# Questions at a hydrophobic groove: a minibinder for a bacterial dehydratase

The target is (3R)-hydroxymyristoyl-[acyl carrier protein] dehydratase from Vibrionales, an enzyme of bacterial fatty-acid synthesis; the sequence shown may be one domain of it.

Target sequence: MSTKRKPTVLASQVDGHSATLQLRVDHDLLDFSGHFTHFPLLPGVTQIDWAMFYGQTLLQCPAAFKGMEVIKFQEPILPDAQVTLSLVWDESKAKLQFSYTSSRDGERVSHSSGKMKLGASSD

Starting binder, 64 residues: ELEEVLRNFFEMLDFFNLSEKQRSKIRKKAKEIYEEAKKKGISARELYLKLNELFEEVQELQNQ

Predicted structure:
């Protein structure tokens, strides 16, 4: 049984309050289990979790999730996909923007995007 | 299975700060879409995309 819950990070760059990561979404991630049995795709909660994690580690975002403001799910992220995760931290508003995109034959493919409110853990 | 797709949508919906009335409204719409999908034999992929369209309404409700 795989214990894997994070992607393979192929590359990452940080510039101020922004980061980009090149990820390989390995087919053996536990997150695919049961999601969905005949149509595996990366769960939205996993996409949010990864955005928060890398926001914390690369952009020093606060750890507490306060709610989603915007979410769009477009093209599903499938096993073994290579995607770019883009993060922008707005410290003044305490909001983390994320997007997952990929490239197919020079064309940009949008998988998902969102904005979440973060804050300090109070519990 | 189509049930897995609906459950996934409900899990995602819990991430939004909605009133109980707003949440109930969206859950009812999602269930109606799911029942129609079962009746018509729509694929899990198609149901997933249809349910994801509801997030636009969720975001609008948050702004009200």
């Amino acid at each position: 049984m795989s214990t894997k819950r994070k992607p393979t990070v192929l590359a990452s760059q940080v510039d101020g309050h922004s980061a980009t990561l090149q990820l390989r979404v390995d087919h053996d991630l536990l997150d695919f289990s049961g999601h969905f049995t005949h149509f595996p795709l990366l769960p939205g909660v996993t996409q949010i979790d990864w955005a928060m994690f890398y926001g914390q580690t690369l952009l020093q975002c606060p750890a507490a999730f306060k709610g989603m403001e915007v979410i769009k799910f477009q093209e599903p992220i499938l096993p073994d996909a290579q995607v770019t995760l883009s993060l922008v931290w707005d410290e003044s508003k305490a909001k983390l923007q994320f997007s997952y995109t990929s490239s197919r034959d020079g064309e940009r493919v949008s998988h998902s995007s969102g904005k979440m409110k973060l804050g300090a853990s109070s519990d | 299975e189509l049930e897995e797709v609906l459950r996934n949508f409900f899990e995602m919906l819990d991430f939004f700060n909605l009133s109980e009335k707003q949440r109930s409204k969206i859950r009812k719409k999602a269930k109606e879409i799911y029942e129609e999908a079962k009746k018509k034999g729509i694929s899990a992929r198609e149901l997933y995309l249809k349910l994801n369209e509801l997030f636009e309404e969720v975001q609008e409700l948050q702004n009200q």

Where does the binder sit? On a largely hydrophobic surface of the target. A loop stretch supplies G34, H35, F36, T37, F39 and L41, with P76 in another loop. A helix adds G44, V45 and I48, and a strand region running from F65 to F73 lines the rest. The binder reaches this surface with helix 1, the loop just after it, and helix 3.

How are outcomes decided? Structures are modelled and the labels come from computed interface scores; no affinity has been measured. Each mutant is compared with the template, meaning the best design so far.

## A44S+N52Q

Both changes fall on helix 3. In the template, the binder's A44 only grazes the target's F39, while N52 rests against F73. Could you check whether A44S+N52Q is predicted to give the target a stronger partner than the template?

No, a weaker one, so the template stays. Neither new side chain settles into a reliable modelled position, so the contacts offer no firm explanation. Glutamine is longer than asparagine and may fit less well beside F73, but the two changes are not separated here.

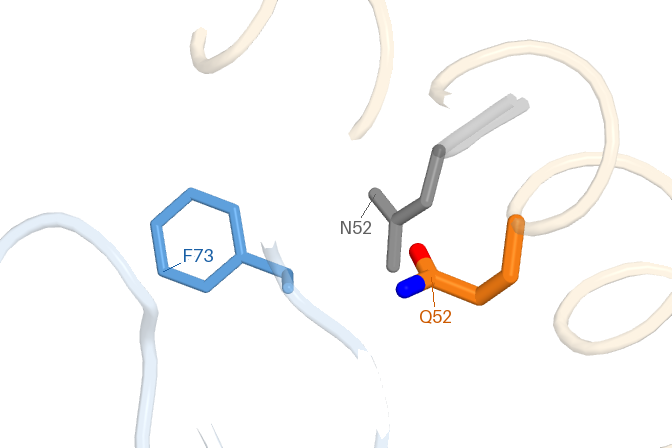
Close-up of N52Q beside the target's F73, with the old side chain in gray, the new one in orange and the target in blue. Here and below, any dashes link polar atoms that lie close in one sampled model; the discussion ignores those that don't recur across predictions.

## E4Q

The binder's E4, on helix 1, packs against F36 and hydrogen-bonds to T37, both to its side chain and to its backbone. Is E4Q a predicted gain, a loss, or neutral for binding?

Gain, and E4Q joins the template. Q4 keeps every one of those contacts, so the contact pattern does not account for the improvement. What does change is charge: glutamine is about the same size as glutamate but neutral, which may suit this site better.

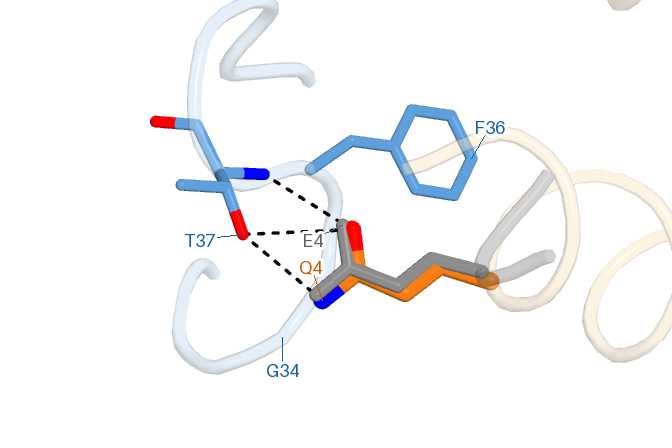
Close-up of E4Q near the target's G34, F36 and T37.

## E11R+F15W

Both residues are on helix 1. E11 skims H35 and V45. F15 is buried against V45, I48, F65 and M68, and its backbone hydrogen-bonds to the backbone of M68. Claim: the E11R+F15W mutant is predicted to bind better than the template. Agree or disagree?

Disagree; it is predicted to bind worse, and the template is kept. W15 holds on to V45 and I48 but loses F65, M68 and the backbone hydrogen bond, while R11 finds no lasting contact. Nearby, N17 and N52 also lose contacts. Tryptophan may be too bulky here, though E11R changes at the same time.

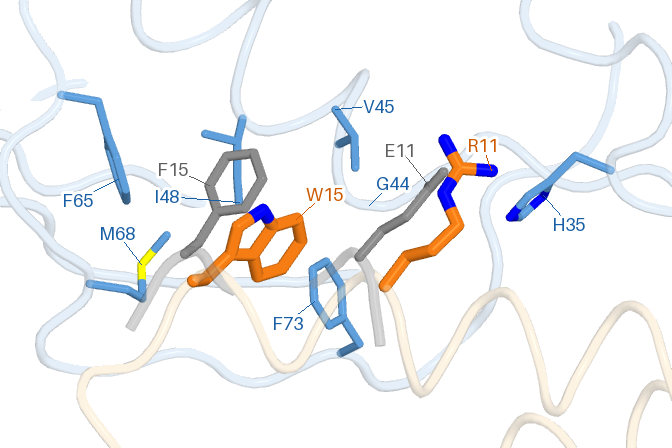
Close-up of F15W and E11R, with the target's H35, G44, V45, I48, F65, M68 and F73.

## F15L+R45Y

Position 15 comes up again, still with its contacts to V45, I48, F65 and M68 and its backbone bond to M68. On helix 3, R45 lies against F39. Does F15L+R45Y leave the binder holding the target better or worse than the template, by prediction?

Better, and both changes are carried forward. L15 keeps F65, M68 and the backbone hydrogen bond but gives up V45 and I48. Y45 still packs on F39, where an aromatic ring in place of a charged chain is a plausible match. The mutant does not show which change matters more.

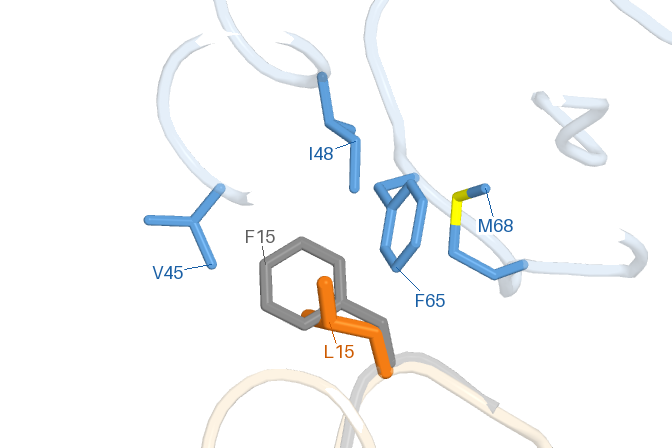
Close-up of F15L near the target's V45, I48, F65 and M68.

## N8M

N8, on helix 1, packs against H35 and F36 and hydrogen-bonds to H35. Would N8M be expected to make a stronger partner than the template?

No, a weaker one is predicted, so N8 stays. M8 still covers H35 and F36, but the hydrogen bond is gone. Elsewhere, Y48 comes away from F36 and A44 from F39, while M12 picks up I71. The likely reason is polarity: a hydrophobic side chain seems to suit this spot, next to a histidine, less well than an amide.

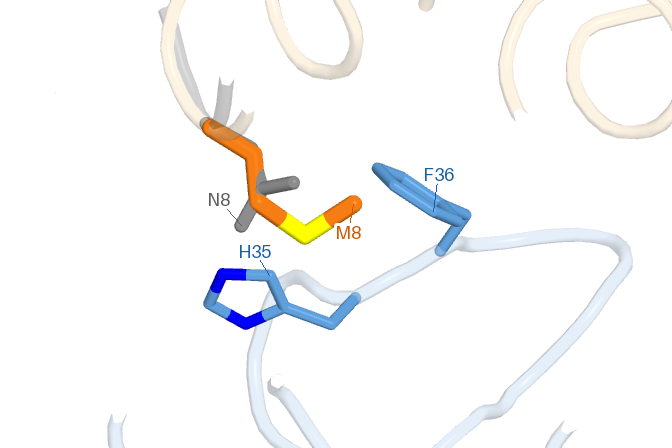
Close-up of N8M near the target's H35 and F36.

## N8L

The same asparagine, with the same contacts to H35 and F36, can also become a branched hydrophobic residue. How would you label N8L for predicted binding: gain, loss or neutral?

Loss, and a large one; the template is unchanged. L8 touches H35 but no longer F36, and it has no hydrogen bond to offer. Q4 also loses its packing on F36. As with methionine, the swap from polar to hydrophobic is the probable problem.

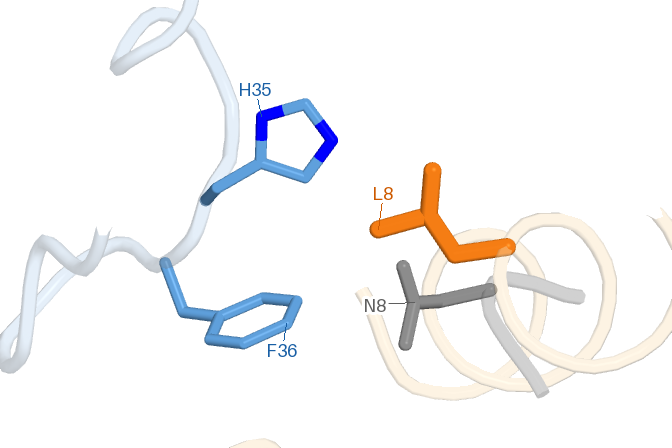
Close-up of N8L near the target's H35 and F36.

## M12F+L15V

These neighbors on helix 1 do much of the hydrophobic work. M12 reaches G44, V45, I48 and F73; L15 packs on F65 and M68 and keeps its backbone hydrogen bond to M68. Claim: M12F+L15V is predicted to be a better binder than the template. Agree or disagree?

Disagree; it is predicted to bind far worse, and the template stands. Neither new residue has a dependable modelled position, so lost contacts cannot be listed. Both replacements are hydrophobic, which points to size or shape rather than polarity, but the pair cannot be untangled.

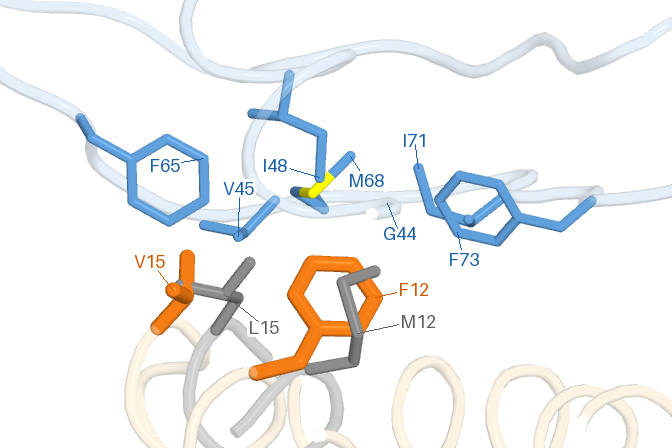
Close-up of M12F and L15V, with the target's G44, V45, I48, F65, M68, I71 and F73.

## F55Q

F55, on helix 3, presses its ring against the target's I71 and F73. Does F55Q make predicted binding better or worse than in the template?

Much worse, so F55 is kept. The model does not place Q55 with confidence. Since this is the only change, the loss belongs to it: a polar amide is probably a poor substitute for an aromatic ring facing isoleucine and phenylalanine.

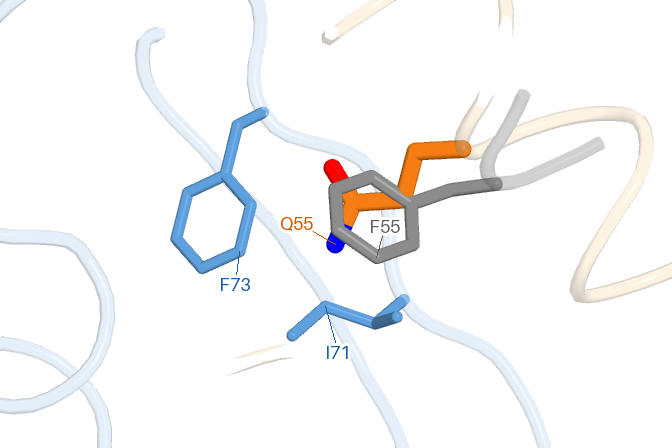
Close-up of F55Q near the target's I71 and F73.

## L15F+Y48Q

L15F restores the starting design's residue at a position that now packs on F65 and M68. Y48Q alters helix 3, where the tyrosine sits against F36 and L41. Is this mutant likely to be a stronger partner than the template?

No, a far weaker one by prediction, and neither change is kept. The modelled positions of F15 and Q48 are both uncertain. Losing an aromatic ring beside F36 is a reasonable suspect, because phenylalanine at 15 was part of the starting design, but no mutant tests Y48Q alone.

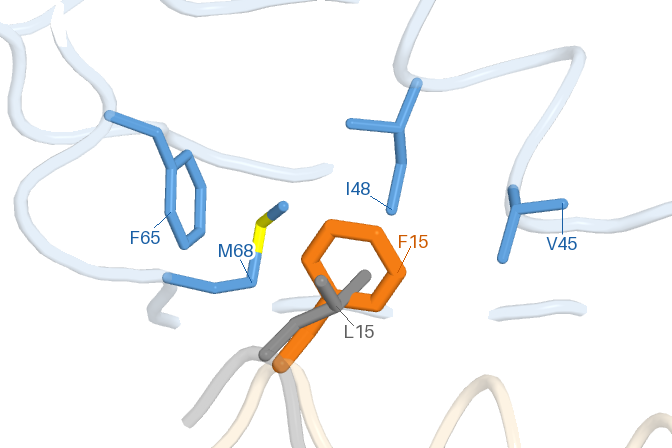
Close-up of L15F near the target's V45, I48, F65 and M68.

## V5G+F55L

V5, on helix 1, packs on F36. F55, on helix 3, packs on I71 and F73. Should V5G+F55L be labeled a predicted gain, loss or neutral?

Loss, again a large one, leaving the template as it was. G5 hardly meets F36, and L55 keeps F73 but not I71. Q4 and N8 lose packing too, while E1 gains contacts with F36 and T37 that do not make up for it. Both changes remove hydrophobic bulk, and the blame cannot be divided.

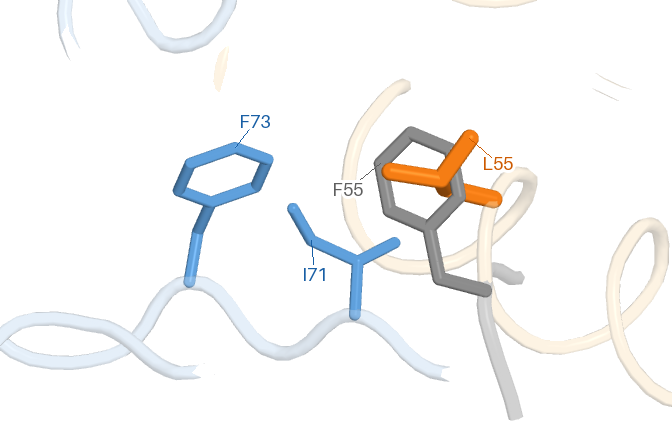
Close-up of F55L near the target's I71 and F73.

## N52D

N52, on helix 3, lies against F73. Claim: N52D, nearly identical in size, is predicted to improve on the template. Agree or disagree?

Disagree; binding is predicted to be far worse, and N52 remains. D52 has no reliable modelled position. Because size hardly changes, the new negative charge beside a hydrophobic phenylalanine is the likeliest cause.

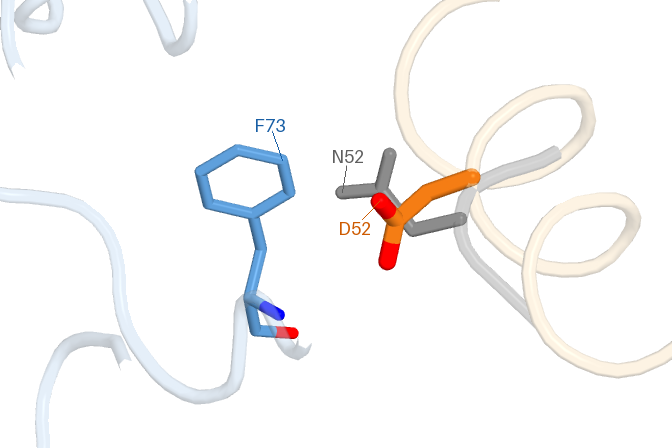
Close-up of N52D near the target's F73.

## L15I+A44L+F55Y+E56A

L15 packs on F65 and M68 with a backbone hydrogen bond to M68; on helix 3, A44 packs on F39, F55 packs on I71 and F73, and E56 has no steady contact. Do these four changes together leave predicted binding better or worse?

Far worse, and none is carried forward. I15 keeps its packing but loses the backbone bond. L44 adds F36 to F39, Y55 holds both its partners, A56 touches nothing steadily, and M12 lets go of I48. Contacts this well preserved do not explain so large a drop, and no single change can be singled out.

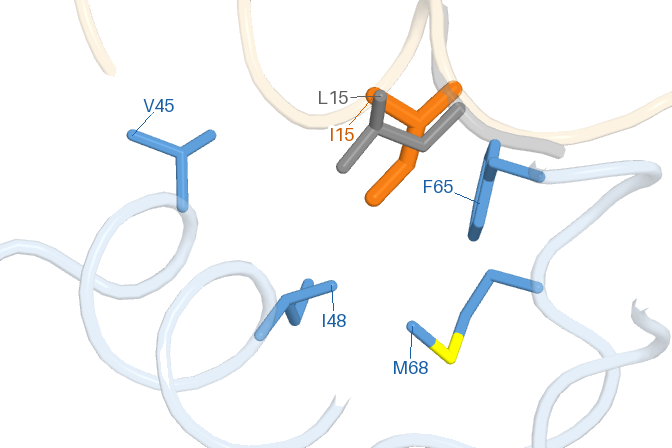
Close-up of L15I near the target's V45, I48, F65 and M68.

## E1D+N8Q+E11R+L49K

In the template, E1 hydrogen-bonds to the backbone of T37 and H38 and packs on H38 and F39. N8 packs on H35 and F36 and hydrogen-bonds to H35. E11 and L49 have no steady contact. Could this mutant be a stronger predicted partner?

Yes, a stronger one, and all four changes enter the template. D1 loses its contacts and Q8 loses the hydrogen bond, though Q8 still packs on H35 and F36. R11 now packs on V45; K49 touches nothing steadily. The contacts explain the gain only in part. Q8 does stay polar, unlike the methionine and leucine tried there.

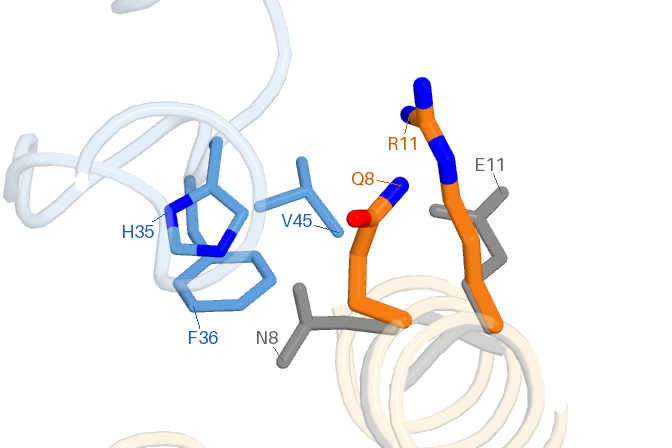
Close-up of N8Q and E11R near the target's H35, F36 and V45.

## M12V

M12 now touches G44, V45, I48, I71 and F73. Is M12V a predicted gain, loss or neutral?

Neutral; predicted binding is about equal, and the template keeps methionine. V12 packs only on G44 and F73, so the contacts alone would suggest a penalty that does not appear. Valine is still hydrophobic, which may be enough.

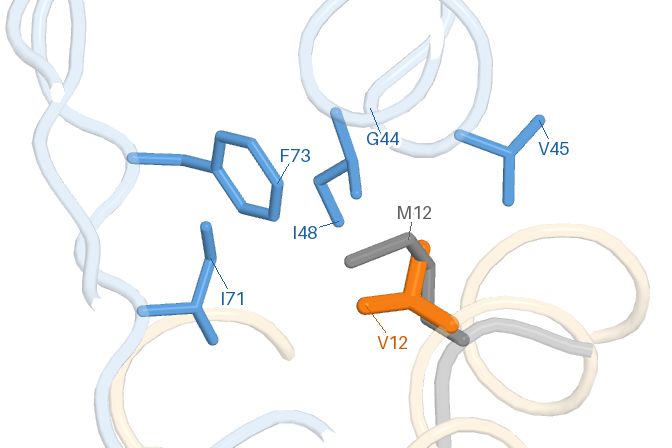
Close-up of M12V near the target's G44, V45, I48, I71 and F73.

## Q59N

Q59, on helix 3, packs on V70 at the strand edge of the site. Claim: Q59N is predicted to bind better than the template. Agree or disagree?

Agree, it is predicted to bind better, and N59 is carried forward. N59 keeps V70 and adds a side-chain hydrogen bond to the backbone of I71. Q62 trades its bond to the backbone of M68 for packing on E69. The shorter amide probably suits this spot.

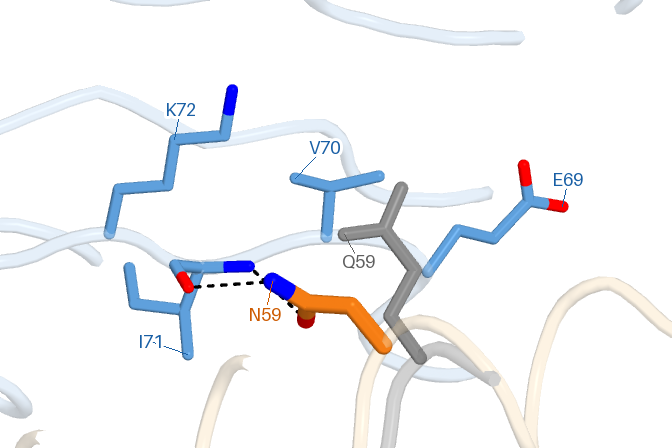
Close-up of Q59N near the target's E69, V70, I71 and K72.

## M12G

M12 packs on G44, V45, I48 and F73. Does M12G leave predicted binding better or worse than the template?

Far worse, so M12 stays. G12 just grazes V45 and I71, and Y48 loses F36. New hydrogen bonds from D1 and Q8 do not compensate. Glycine has no side chain to fill a hydrophobic space, whereas valine does, which fits both results.

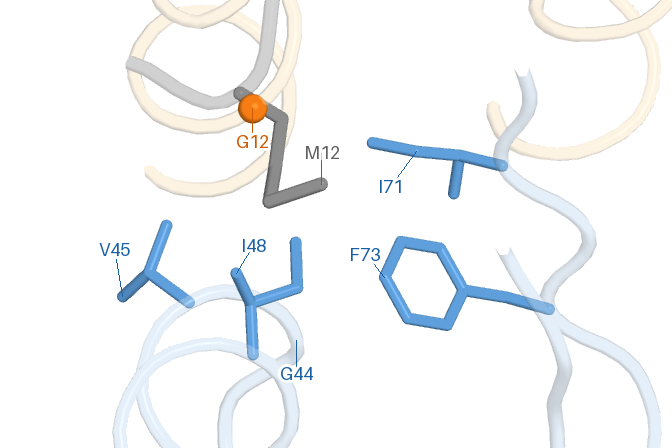
Close-up of M12G near the target's G44, V45, I48, I71 and F73.

## F55W

F55 still packs on I71 and F73. Would F55W be expected to give the target a stronger partner?

No, an equivalent one, and the template keeps phenylalanine. W55 packs on the same two residues, and M12 adds I71. One aromatic ring system replaces another, so the hydrophobic character is probably preserved.

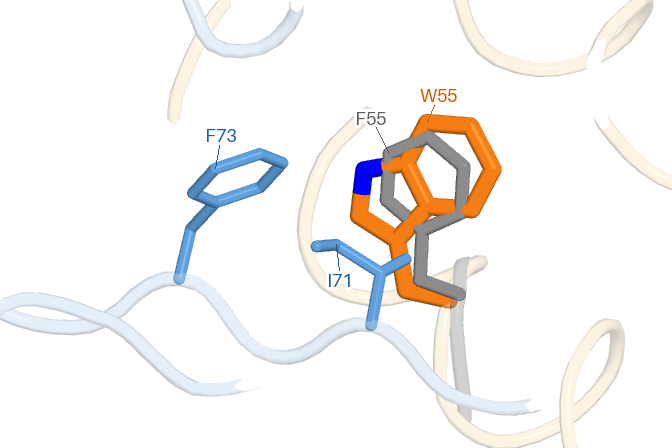
Close-up of F55W near the target's I71 and F73.

## F16A

F16, in the loop after helix 1, packs on M68, E69, V70 and I71. Is F16A a gain, loss or neutral by prediction?

Loss, and a large one; F16 is retained. A16 only brushes M68 and I71, L15 loses M68, and A44 loses F39. N17 forms new contacts with G67 and M68 without rescuing the design. Alanine is probably too small to cover this strand.

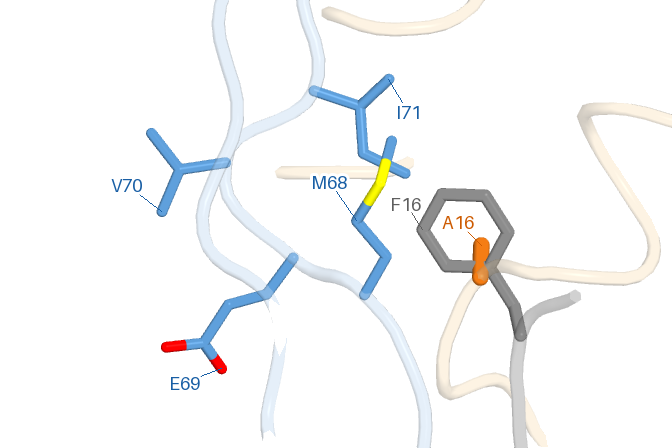
Close-up of F16A near the target's M68, E69, V70 and I71.

## The best design

Which design comes out ahead? The template with Q59N, predicted to be far better than the start. It carries E1D, E4Q, N8Q, E11R, F15L, R45Y, L49K and Q59N.

Final sequence: DLEQVLRQFFRMLDLFNLSEKQRSKIRKKAKEIYEEAKKKGISAYELYKKLNELFEEVNELQNQ

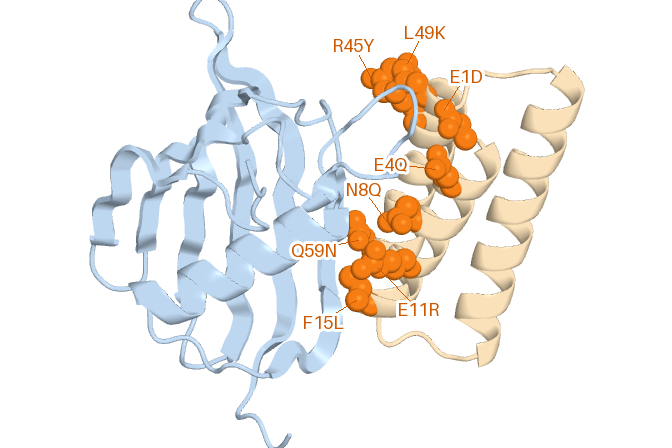
The whole final complex, with the target in pale blue, the binder in pale orange, and the side chains that differ from the start as orange spheres.

## What does this target want from a binder?

The predictions favor hydrophobic side chains at the center. Position 55 wants an aromatic ring against I71 and F73: phenylalanine and tryptophan score alike, and glutamine fails badly. Position 12 accepts methionine or valine but not glycine. Position 16 needs more bulk than alanine to cover M68 through I71. Leucine at 15 belongs to the best design, although every test there came with other changes.

Around that center, they favor neutral polar groups. Glutamine at 4 beats glutamate beside F36 and T37. Position 8, against H35 and F36, does poorly with methionine or leucine; glutamine is carried in the best design, but its own effect is not isolated. Asparagine suits 52, where aspartate is strongly disfavored near F73, and at 59 it beats glutamine.

Tyrosines at 45 and 48 face F39 and F36, and look worth keeping, though neither was tested alone. The same doubt covers the changes at 1, 11 and 49. What to avoid, then? Chiefly negative charge at 4 or 52, greasy side chains at 8, and cutting away bulk at 12, 16 or 55.